Scientist: The target is a DUF6922 domain-containing protein from Candidatus Shapirobacteria: MGLPKFFQSCFPSYDLTRLNIKKDKNLIVTQILNFGTEKEIEWLGKNYSQEEIEEVVRFPISGMWMKSVLLYWLNIFGIKISQNNLGKAIINLNSI

The starting antibody Fv is: VH: QVQLQQSGPELEKPGASVKISCKASGYTFFFYSANWVKQSHGKSLEWIGLINMYKGYTSYNQKFRGKATLTVDKSSSTAYMDLLSLTSEDSAVYFCARHQHPSTSLAYWGSGTPVTVSS VL: DIELTQSPAIMSASPGEKVTMTCSASSSVDDIHWYQQKSGTSPKRWIYDTSNLESGVPGRFSGSGSGNSYSLTISSVEAEDDATYYCQQGSNFKYTFGSGTKVEIK

A model of the two together, with the target as the first chain:
């Protein structure tokens, strides 16, 4: 089950037809929260529960997050994580 | 379309309290906080605070701690602000506003609720 | 807490003039946003994320700056630009507004 093509800007290195809403939840939620417009954000709310979205932000995928964006969603959802886990989640431009 | 519908004008006596509302529509409120902004007649804008529409977490401008209390009713997508122990200095227009992801700018504004405190 | 200082507080301009107003932050911020407010109305987002014009804002408006120092420029003012302009920052969701620049068009 693939995502609609209009999501391609959220997934620049991915083949949308190979992404599965259930199996790839953590990646899909992460990428839409990082790069999505309000349209993609609204889609996210229709396809995942609040708890599922919250969990992805609480346990952020290592190296996948823009710092300002992760801080934004941590604030919106009222979630606190350690500075160590925050640091691990942030995209490291020096390591490519 | 995003709309923030605020409650109507209030006229109160000093010492009273008032509760004003901001009903959100046209978006999923779980992803956003509601902000409150004060503008006294002929004066600049002052940020009062925000409330997270999902968890009810609040952040206040220190000047308004003890004056303003922010709450939310998730079921009606409505944010509330209580102003306590009113004085003439609380006479102002009070706006609710919503930021736009991922910007911290306030993209959407209610029309404002005038509050007049007269002796 | 970050303070924003707007300058000037009031300015007058004739149609066709270039005007520039400034917003100075007490410490470095990532972005400054600008709002136009006319008497009796809600503020309208005008420029967001320092330099992006809101939809419908005329091209004569521009925003620039970084760090502590930001500006809004109107290249050739028109009568409809008569309003008060506020800057705002929202670092860590602690919001601050400047005191405003009132632009009067003669």
């Amino acid at each position: 089950m693939g995502l609609p093509k209009f999501f391609q800007s959220c997934f620049p290195s991915y083949d949308l037809t190979r992404l599965n809403i259930k199996k790839d939840k953590n990646l899909i939620v992460t990428q839409i929260l990082n790069f999505g417009t309000e349209k993609e954000i609204e889609w996210l709310g229709k396809n995942y529960s609040q708890e599922e979205i919250e969990e992805v932000v609480r346990f952020p995928i290592s190296g996948m997050w823009m710092k300002s964006v992760l801080l934004y969603w941590l604030n919106i959802f009222g979630i606190k994580i350690s500075q160590n886990n925050l640091g691990k989640a942030i995209i490291n431009l020096n390591s490519i | 379309q995003v709309q923030l519908q605020q409650s109507g004008p209030e006229l109160e006596k000093p010492g009273a309290s008032v509760k004003i509302s901001c009903k959100a529509s046209g978006y999923t409120f779980f992803f956003y906080s509601a902000n409150w902004v004060k503008q006294s007649h002929g004066k600049s804008l002052e940020w009062i605070g925000l409330i997270n529409m999902y968890k009810g977490y609040t952040s206040y401008n220190q000047k308004f701690r003890g004056k303003a209390t922010l709450t939310v009713d998730k079921s009606s997508s409505t944010a509330y602000m209580d102003l306590l122990s009113l004085t003439s200095e609380d006479s102002a227009v009070y706006f609710c506003a919503r930021h736009q992801h991922p910007s911290t700018s306030l993209a959407y504004w209610g029309s404002g609720t005038p509050v007049t405190v007269s002796s | 807490d970050i303070e924003l200082t707007q300058s000037p507080a009031i300015m007058s301009a004739s149609p066709g003039e270039k005007v520039t107003m400034t917003c100075s932050a007490s410490s470095s911020v990532d972005d400054i946003h600008w709002y136009q407010q006319k008497s009796g109305t809600s503020p309208k987002r005008w420029i967001y994320d320092t330099s992006n014009l809101e939809s419908g804002v005329p091209g004569r408006f521009s925003g620039s700056g970084s760090g502590n120092s930001y500006s809004l420029t109107i290249s050739s003012v028109e009568a409809e630009d008569d309003a008060t302009y506020y800057c705002q920052q929202g670092s860590n969701f602690k919001y601050t507004f400047g005191s405003g620049t009132k632009v009067e068009i003669k």

Where is the site?

Colleague: It is mostly helical, spanning parts of target L33 to R58 and V69 to K80. Antibody residues carry HC or LC, numbered sequentially along each chain; unprefixed residues are the target's. Every structure and outcome here is computed, and none is measured.

Scientist: How does HC F31V affect binding?

Colleague: Predicted binding weakens. In CDR-H1, the phenylalanine nestles among I41, G45, I53, W73 and F77. Valine keeps only W73 and F77, and is probably too short for this hydrophobic pocket.

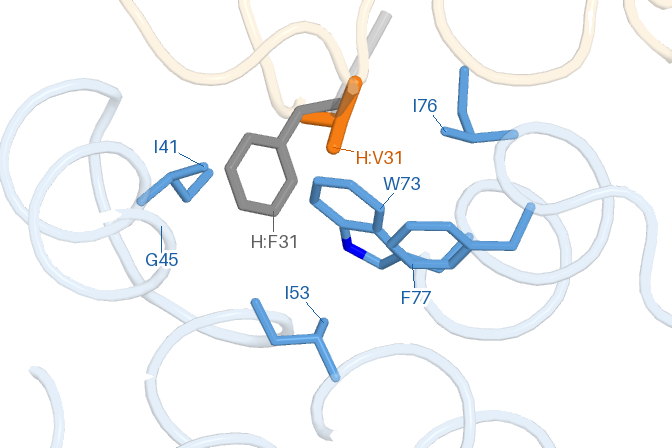
HC F31V near I41, W73 and F77, with the old side chain gray, the new orange and target residues blue. Only one of the repeated predictions is pictured each time, with dashes for its possible hydrogen bonds; a bond that most other predictions lack is treated as absent in the text.

Scientist: Is HC F31I expected to increase affinity?

Colleague: No, a large decrease is expected. Isoleucine retains just W73, while HC F30 loses Q50 and HC Y32 loses its hydrogen bond to E38. Hydrophobicity alone seems insufficient without the ring's shape.

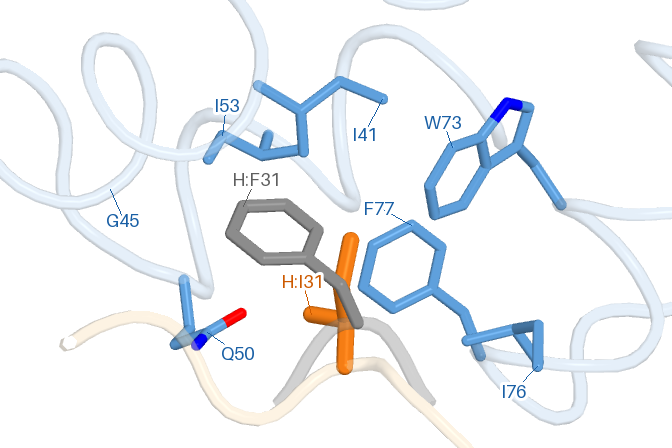
HC F31I near I41, W73 and F77.

Scientist: Would HC H101Y be preferred over the baseline?

Colleague: No, neither is predicted to bind better. Like the CDR-H3 histidine, tyrosine hydrogen-bonds to the L33 backbone and rests against I41, Y72 and W73. A hydrogen bond to W73 gives way to one from its own backbone to E38, perhaps an even trade.

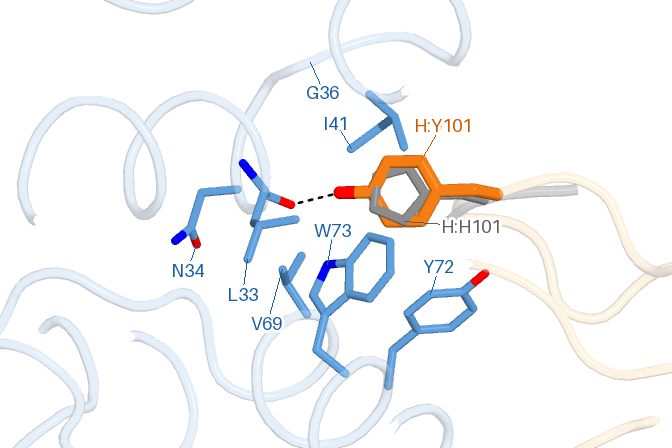
HC H101Y near L33, Y72 and W73.

Scientist: Is binding gained or reduced with HC Y32N?

Colleague: Greatly reduced, in the model. Tyrosine hydrogen-bonds to E38, whereas the shorter asparagine has no lasting contact. HC F31 also loses I41 and G45, and HC T28 its backbone bond to E42, suggesting that tyrosine helps seat CDR-H1.

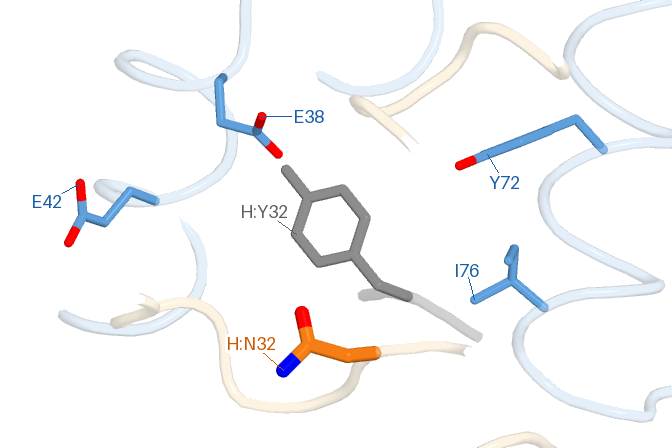
HC Y32N near E38 and E42.

Scientist: What's the verdict on HC Y57R?

Colleague: Favorable, with stronger predicted binding. This CDR-H2 tyrosine only grazes N75. Arginine, a long, flexible donor, hydrogen-bonds to the N75 backbone and lies against G78, which may explain the gain. The change joins the baseline.

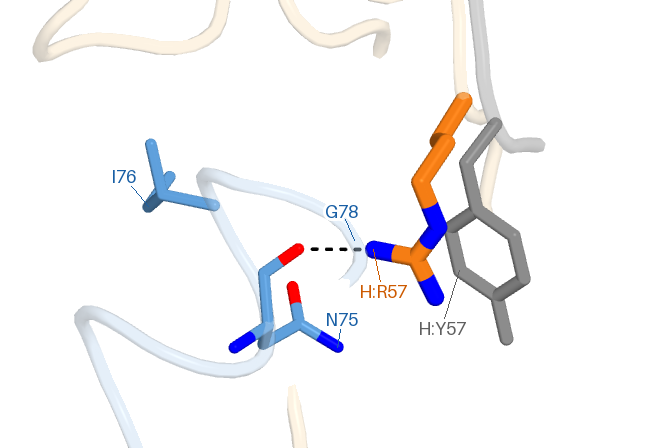
HC Y57R near N75 and G78.

Scientist: What is the impact of LC D31Y?

Colleague: Predicted binding is unaffected. Neither side chain engages the target from this CDR-L1 position, so the aspartate stays.

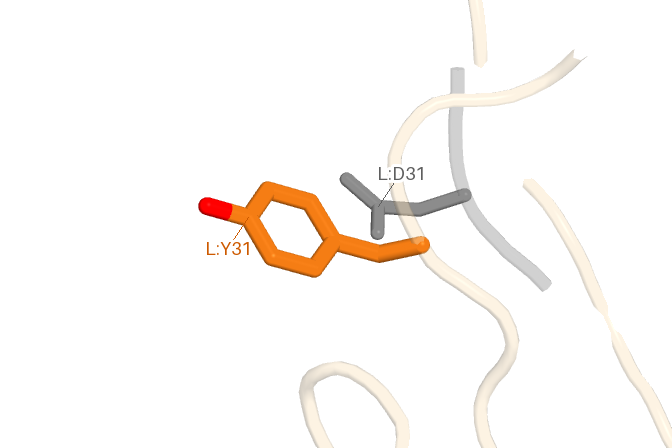
LC D31Y, with no target residue close enough to draw.

Scientist: Should HC P102L raise affinity?

Colleague: Yes, an increase is expected. Proline makes no steady contact from CDR-H3. Leucine leans on Y72 and W73, and its backbone hydrogen-bonds to Y72, although HC H99 loses its own bond there. HC H101 gains G36, T37 and E38. Better aromatic coverage and a resettled loop probably both help. The change is kept.

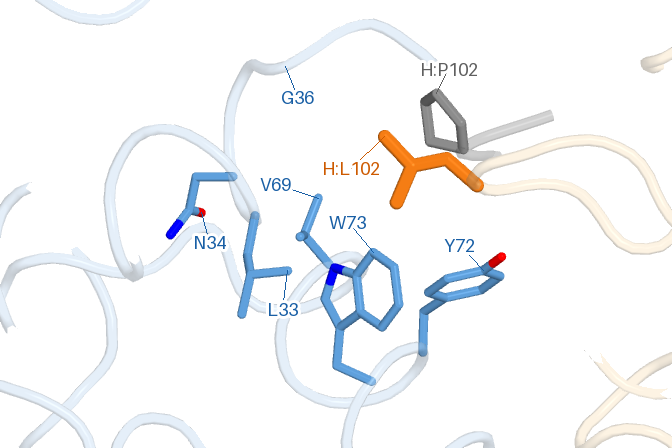
HC P102L near V69, Y72 and W73.

Scientist: Would HC Y54S be favored over this baseline?

Colleague: Yes, it is predicted to bind better. Tyrosine lies against Q50; serine instead hydrogen-bonds to the I76 backbone and touches F77. HC N52 also gains I76 packing and a bond to the N75 backbone, so the small side chain may let CDR-H2 settle closer. It carries forward.

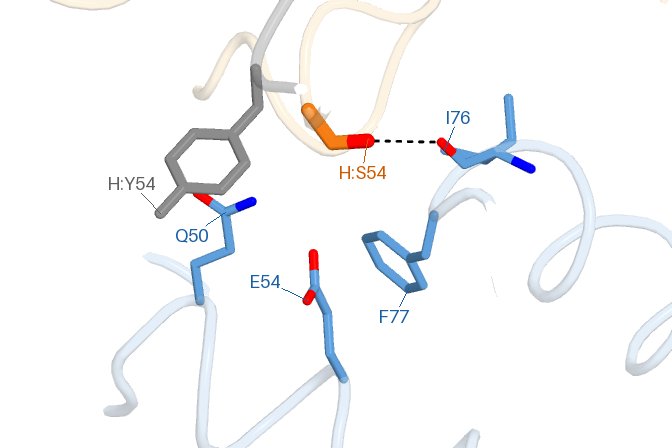
HC Y54S near Q50, I76 and F77, with the old binder overlaid on the new pose.

Scientist: Does HC F31N gain or lose binding?

Colleague: It loses heavily in the prediction. Phenylalanine now reaches L44 as well, but asparagine meets only I76 and F77. CDR-H2 also gives up backbone hydrogen bonds at N75 and I76. Again, a smaller side chain seems to leave the pocket unfilled, and this one is polar too.

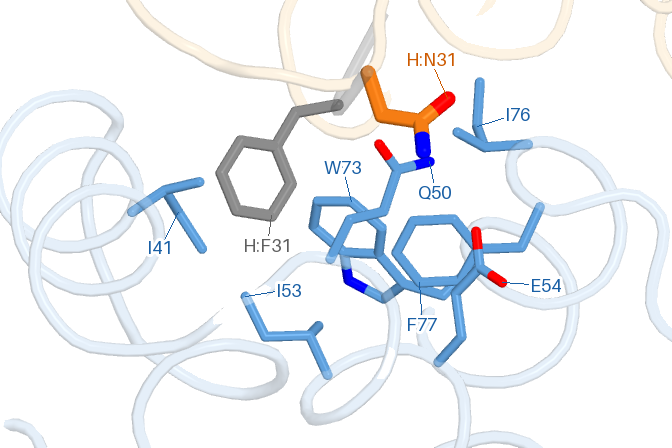
HC F31N near I41, I76 and F77.

Scientist: And the verdict on HC H101Q?

Colleague: Indifferent, with no real change predicted. Glutamine keeps histidine's current hydrogen bond to the G36 backbone and its contact with T37 and E38. It loses I41 and W73, possibly offset by a bond from its backbone to E38.

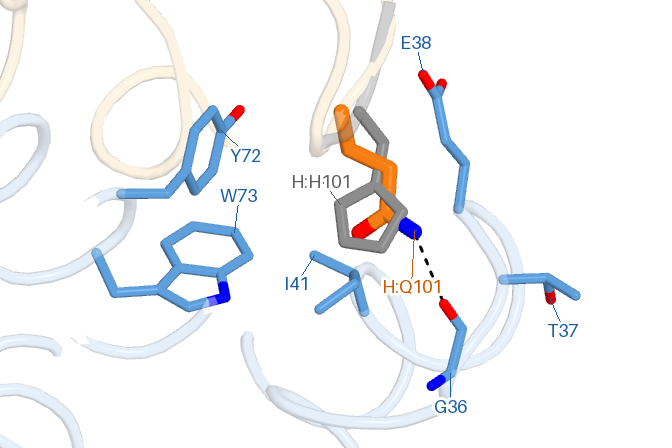
HC H101Q near G36, T37 and E38.

Scientist: What does HC Y32T do to binding?

Colleague: Predicted strength decreases. The E38 hydrogen bond disappears, and threonine merely brushes I76. HC N52 and HC S54 trade their bonds to the I76 backbone for others. As with asparagine, a polar group apparently cannot substitute without tyrosine's reach.

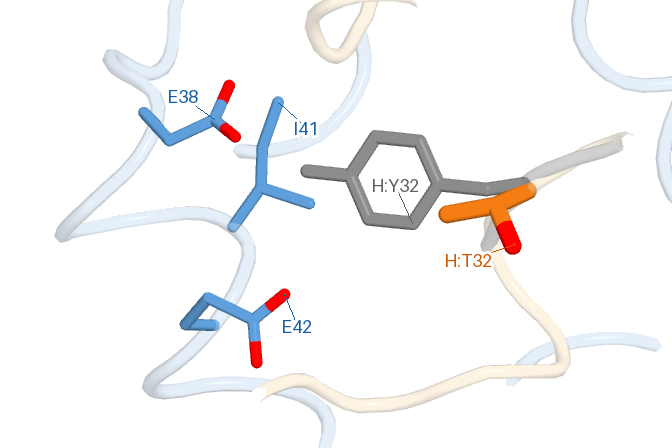
HC Y32T near E38, I41 and E42.

Scientist: Is higher affinity expected from LC F93Y?

Colleague: No, essentially no change is expected. In CDR-L3, phenylalanine touches Y72 and N75. Tyrosine retains N75 alone, and its hydroxyl finds no partner on the target.

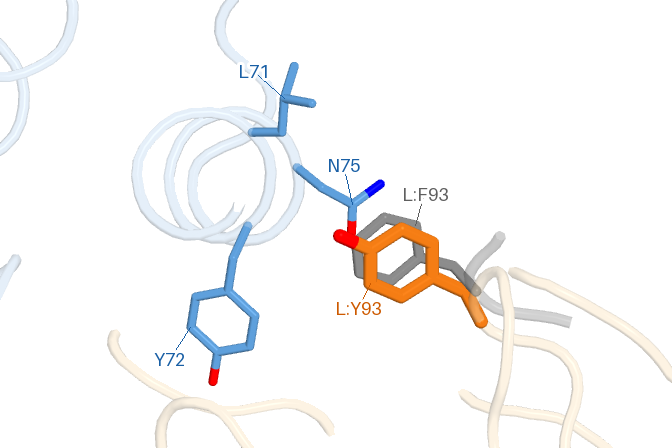
LC F93Y near Y72 and N75.

Scientist: Would HC H101W be preferred to the baseline?

Colleague: No, the baseline is predicted to bind better. Tryptophan loses histidine's bond to G36 and its close packing, only skimming G36, I41 and Y72. Tyrosine is tolerated on the starting design, so the larger fused ring may be the difficulty.

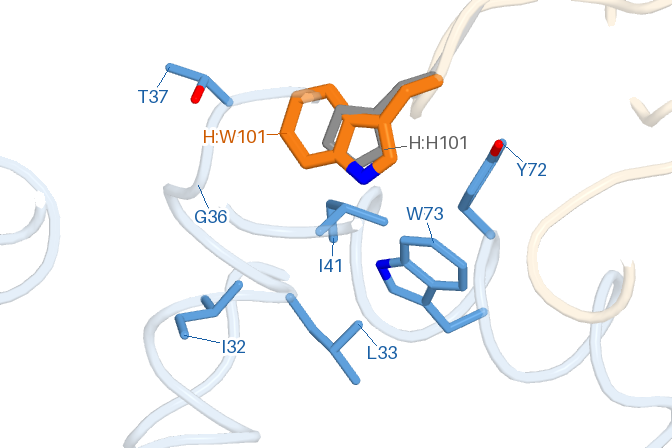
HC H101W near G36, I41 and Y72.

Scientist: Is binding gained or reduced with HC F30T?

Colleague: Neither, according to the model. Phenylalanine contacts Q50, I53 and F77, while threonine keeps Q50 and hydrogen-bonds to it. That may compensate, making this CDR-H1 ring more dispensable than its neighbor.

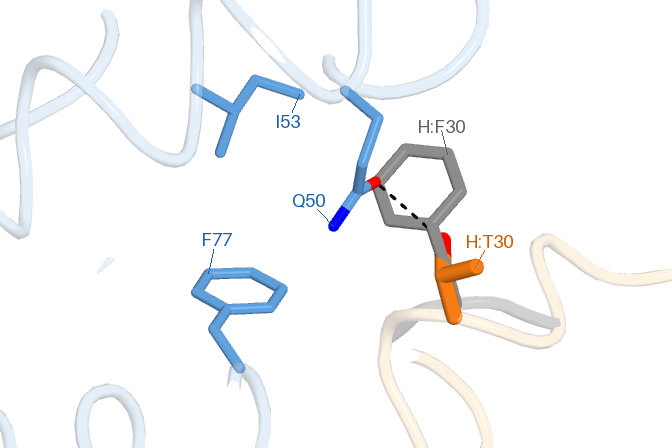
HC F30T near Q50, I53 and F77.

Scientist: How is HC L102I judged?

Colleague: It makes no real difference to predicted binding. Both isomers cover V69, Y72 and W73 and keep the backbone bond to Y72, so either branching pattern seems to fit.

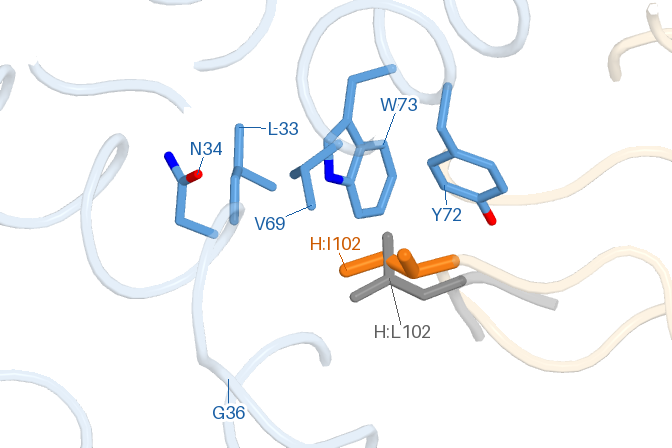
HC L102I near V69, Y72 and W73.

Scientist: What effect does HC Y27F have?

Colleague: Computed binding holds steady. Either ring sits at the fringe of CDR-H1's contact, just grazing E42, so the hydroxyl appears unimportant.

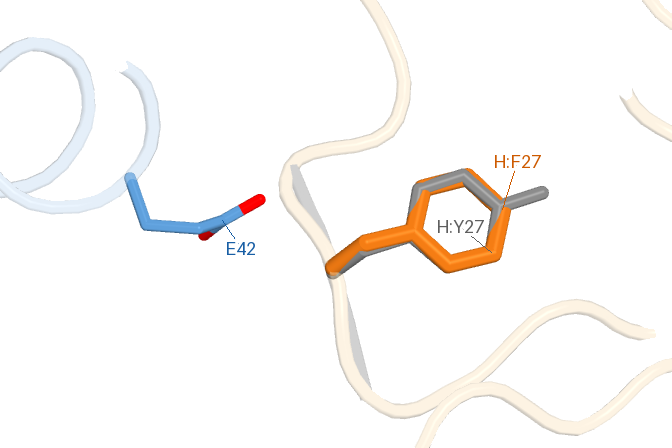
HC Y27F near E42.

Scientist: Is HC Y108V expected to increase affinity?

Colleague: No change is expected. This CDR-H3 tyrosine has only a glancing contact with E38, which valine loses at no apparent cost.

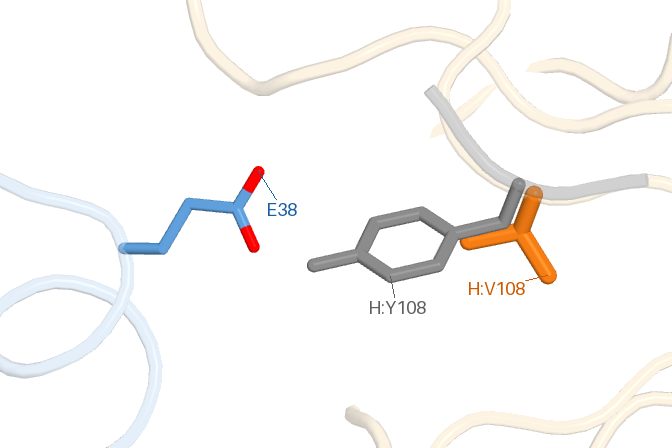
HC Y108V near E38.

Scientist: Which design comes out best across the rounds?

Colleague: The one carrying HC Y57R, HC P102L and HC Y54S. It is predicted to bind far better than the start, with a confidently modelled interface: VH: QVQLQQSGPELEKPGASVKISCKASGYTFFFYSANWVKQSHGKSLEWIGLINMSKGRTSYNQKFRGKATLTVDKSSSTAYMDLLSLTSEDSAVYFCARHQHLSTSLAYWGSGTPVTVSS VL: DIELTQSPAIMSASPGEKVTMTCSASSSVDDIHWYQQKSGTSPKRWIYDTSNLESGVPGRFSGSGSGNSYSLTISSVEAEDDATYYCQQGSNFKYTFGSGTKVEIK

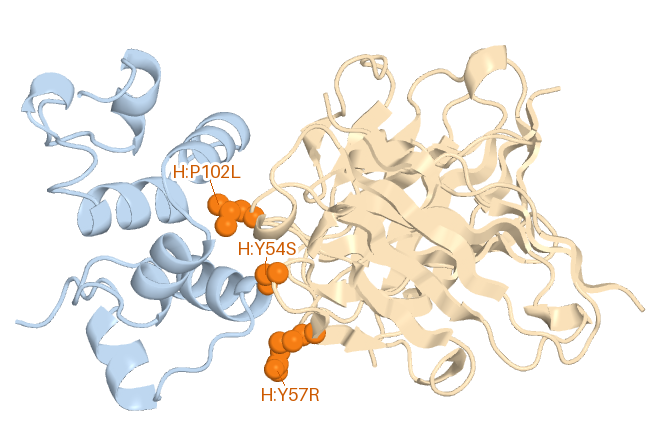
The final complex, with the target pale blue, the binder pale orange and changed side chains as orange spheres.

Scientist: So what does this target want from a binder?

Colleague: The predictions favor phenylalanine at HC 31, filling the pocket of I41, L44, G45, I53, W73 and F77, and tyrosine at HC 32, reaching E38. Around these, HC R98 forms a salt bridge with E38, HC T28 hydrogen-bonds to E42, and HC K55 pairs with E54, though no round varies them.

In CDR-H2, they favor a small polar residue at HC 54 against the I76 backbone, and arginine at HC 57 beside G78, despite the like charge of nearby K80. In CDR-H3, leucine or isoleucine at HC 102 covers V69, Y72 and W73, while HC 101 accepts histidine, glutamine or, on the starting design, tyrosine.

They argue against smaller side chains at HC 31 or HC 32, tryptophan at HC 101, and returning to proline at HC 102 or tyrosine at HC 54 or HC 57.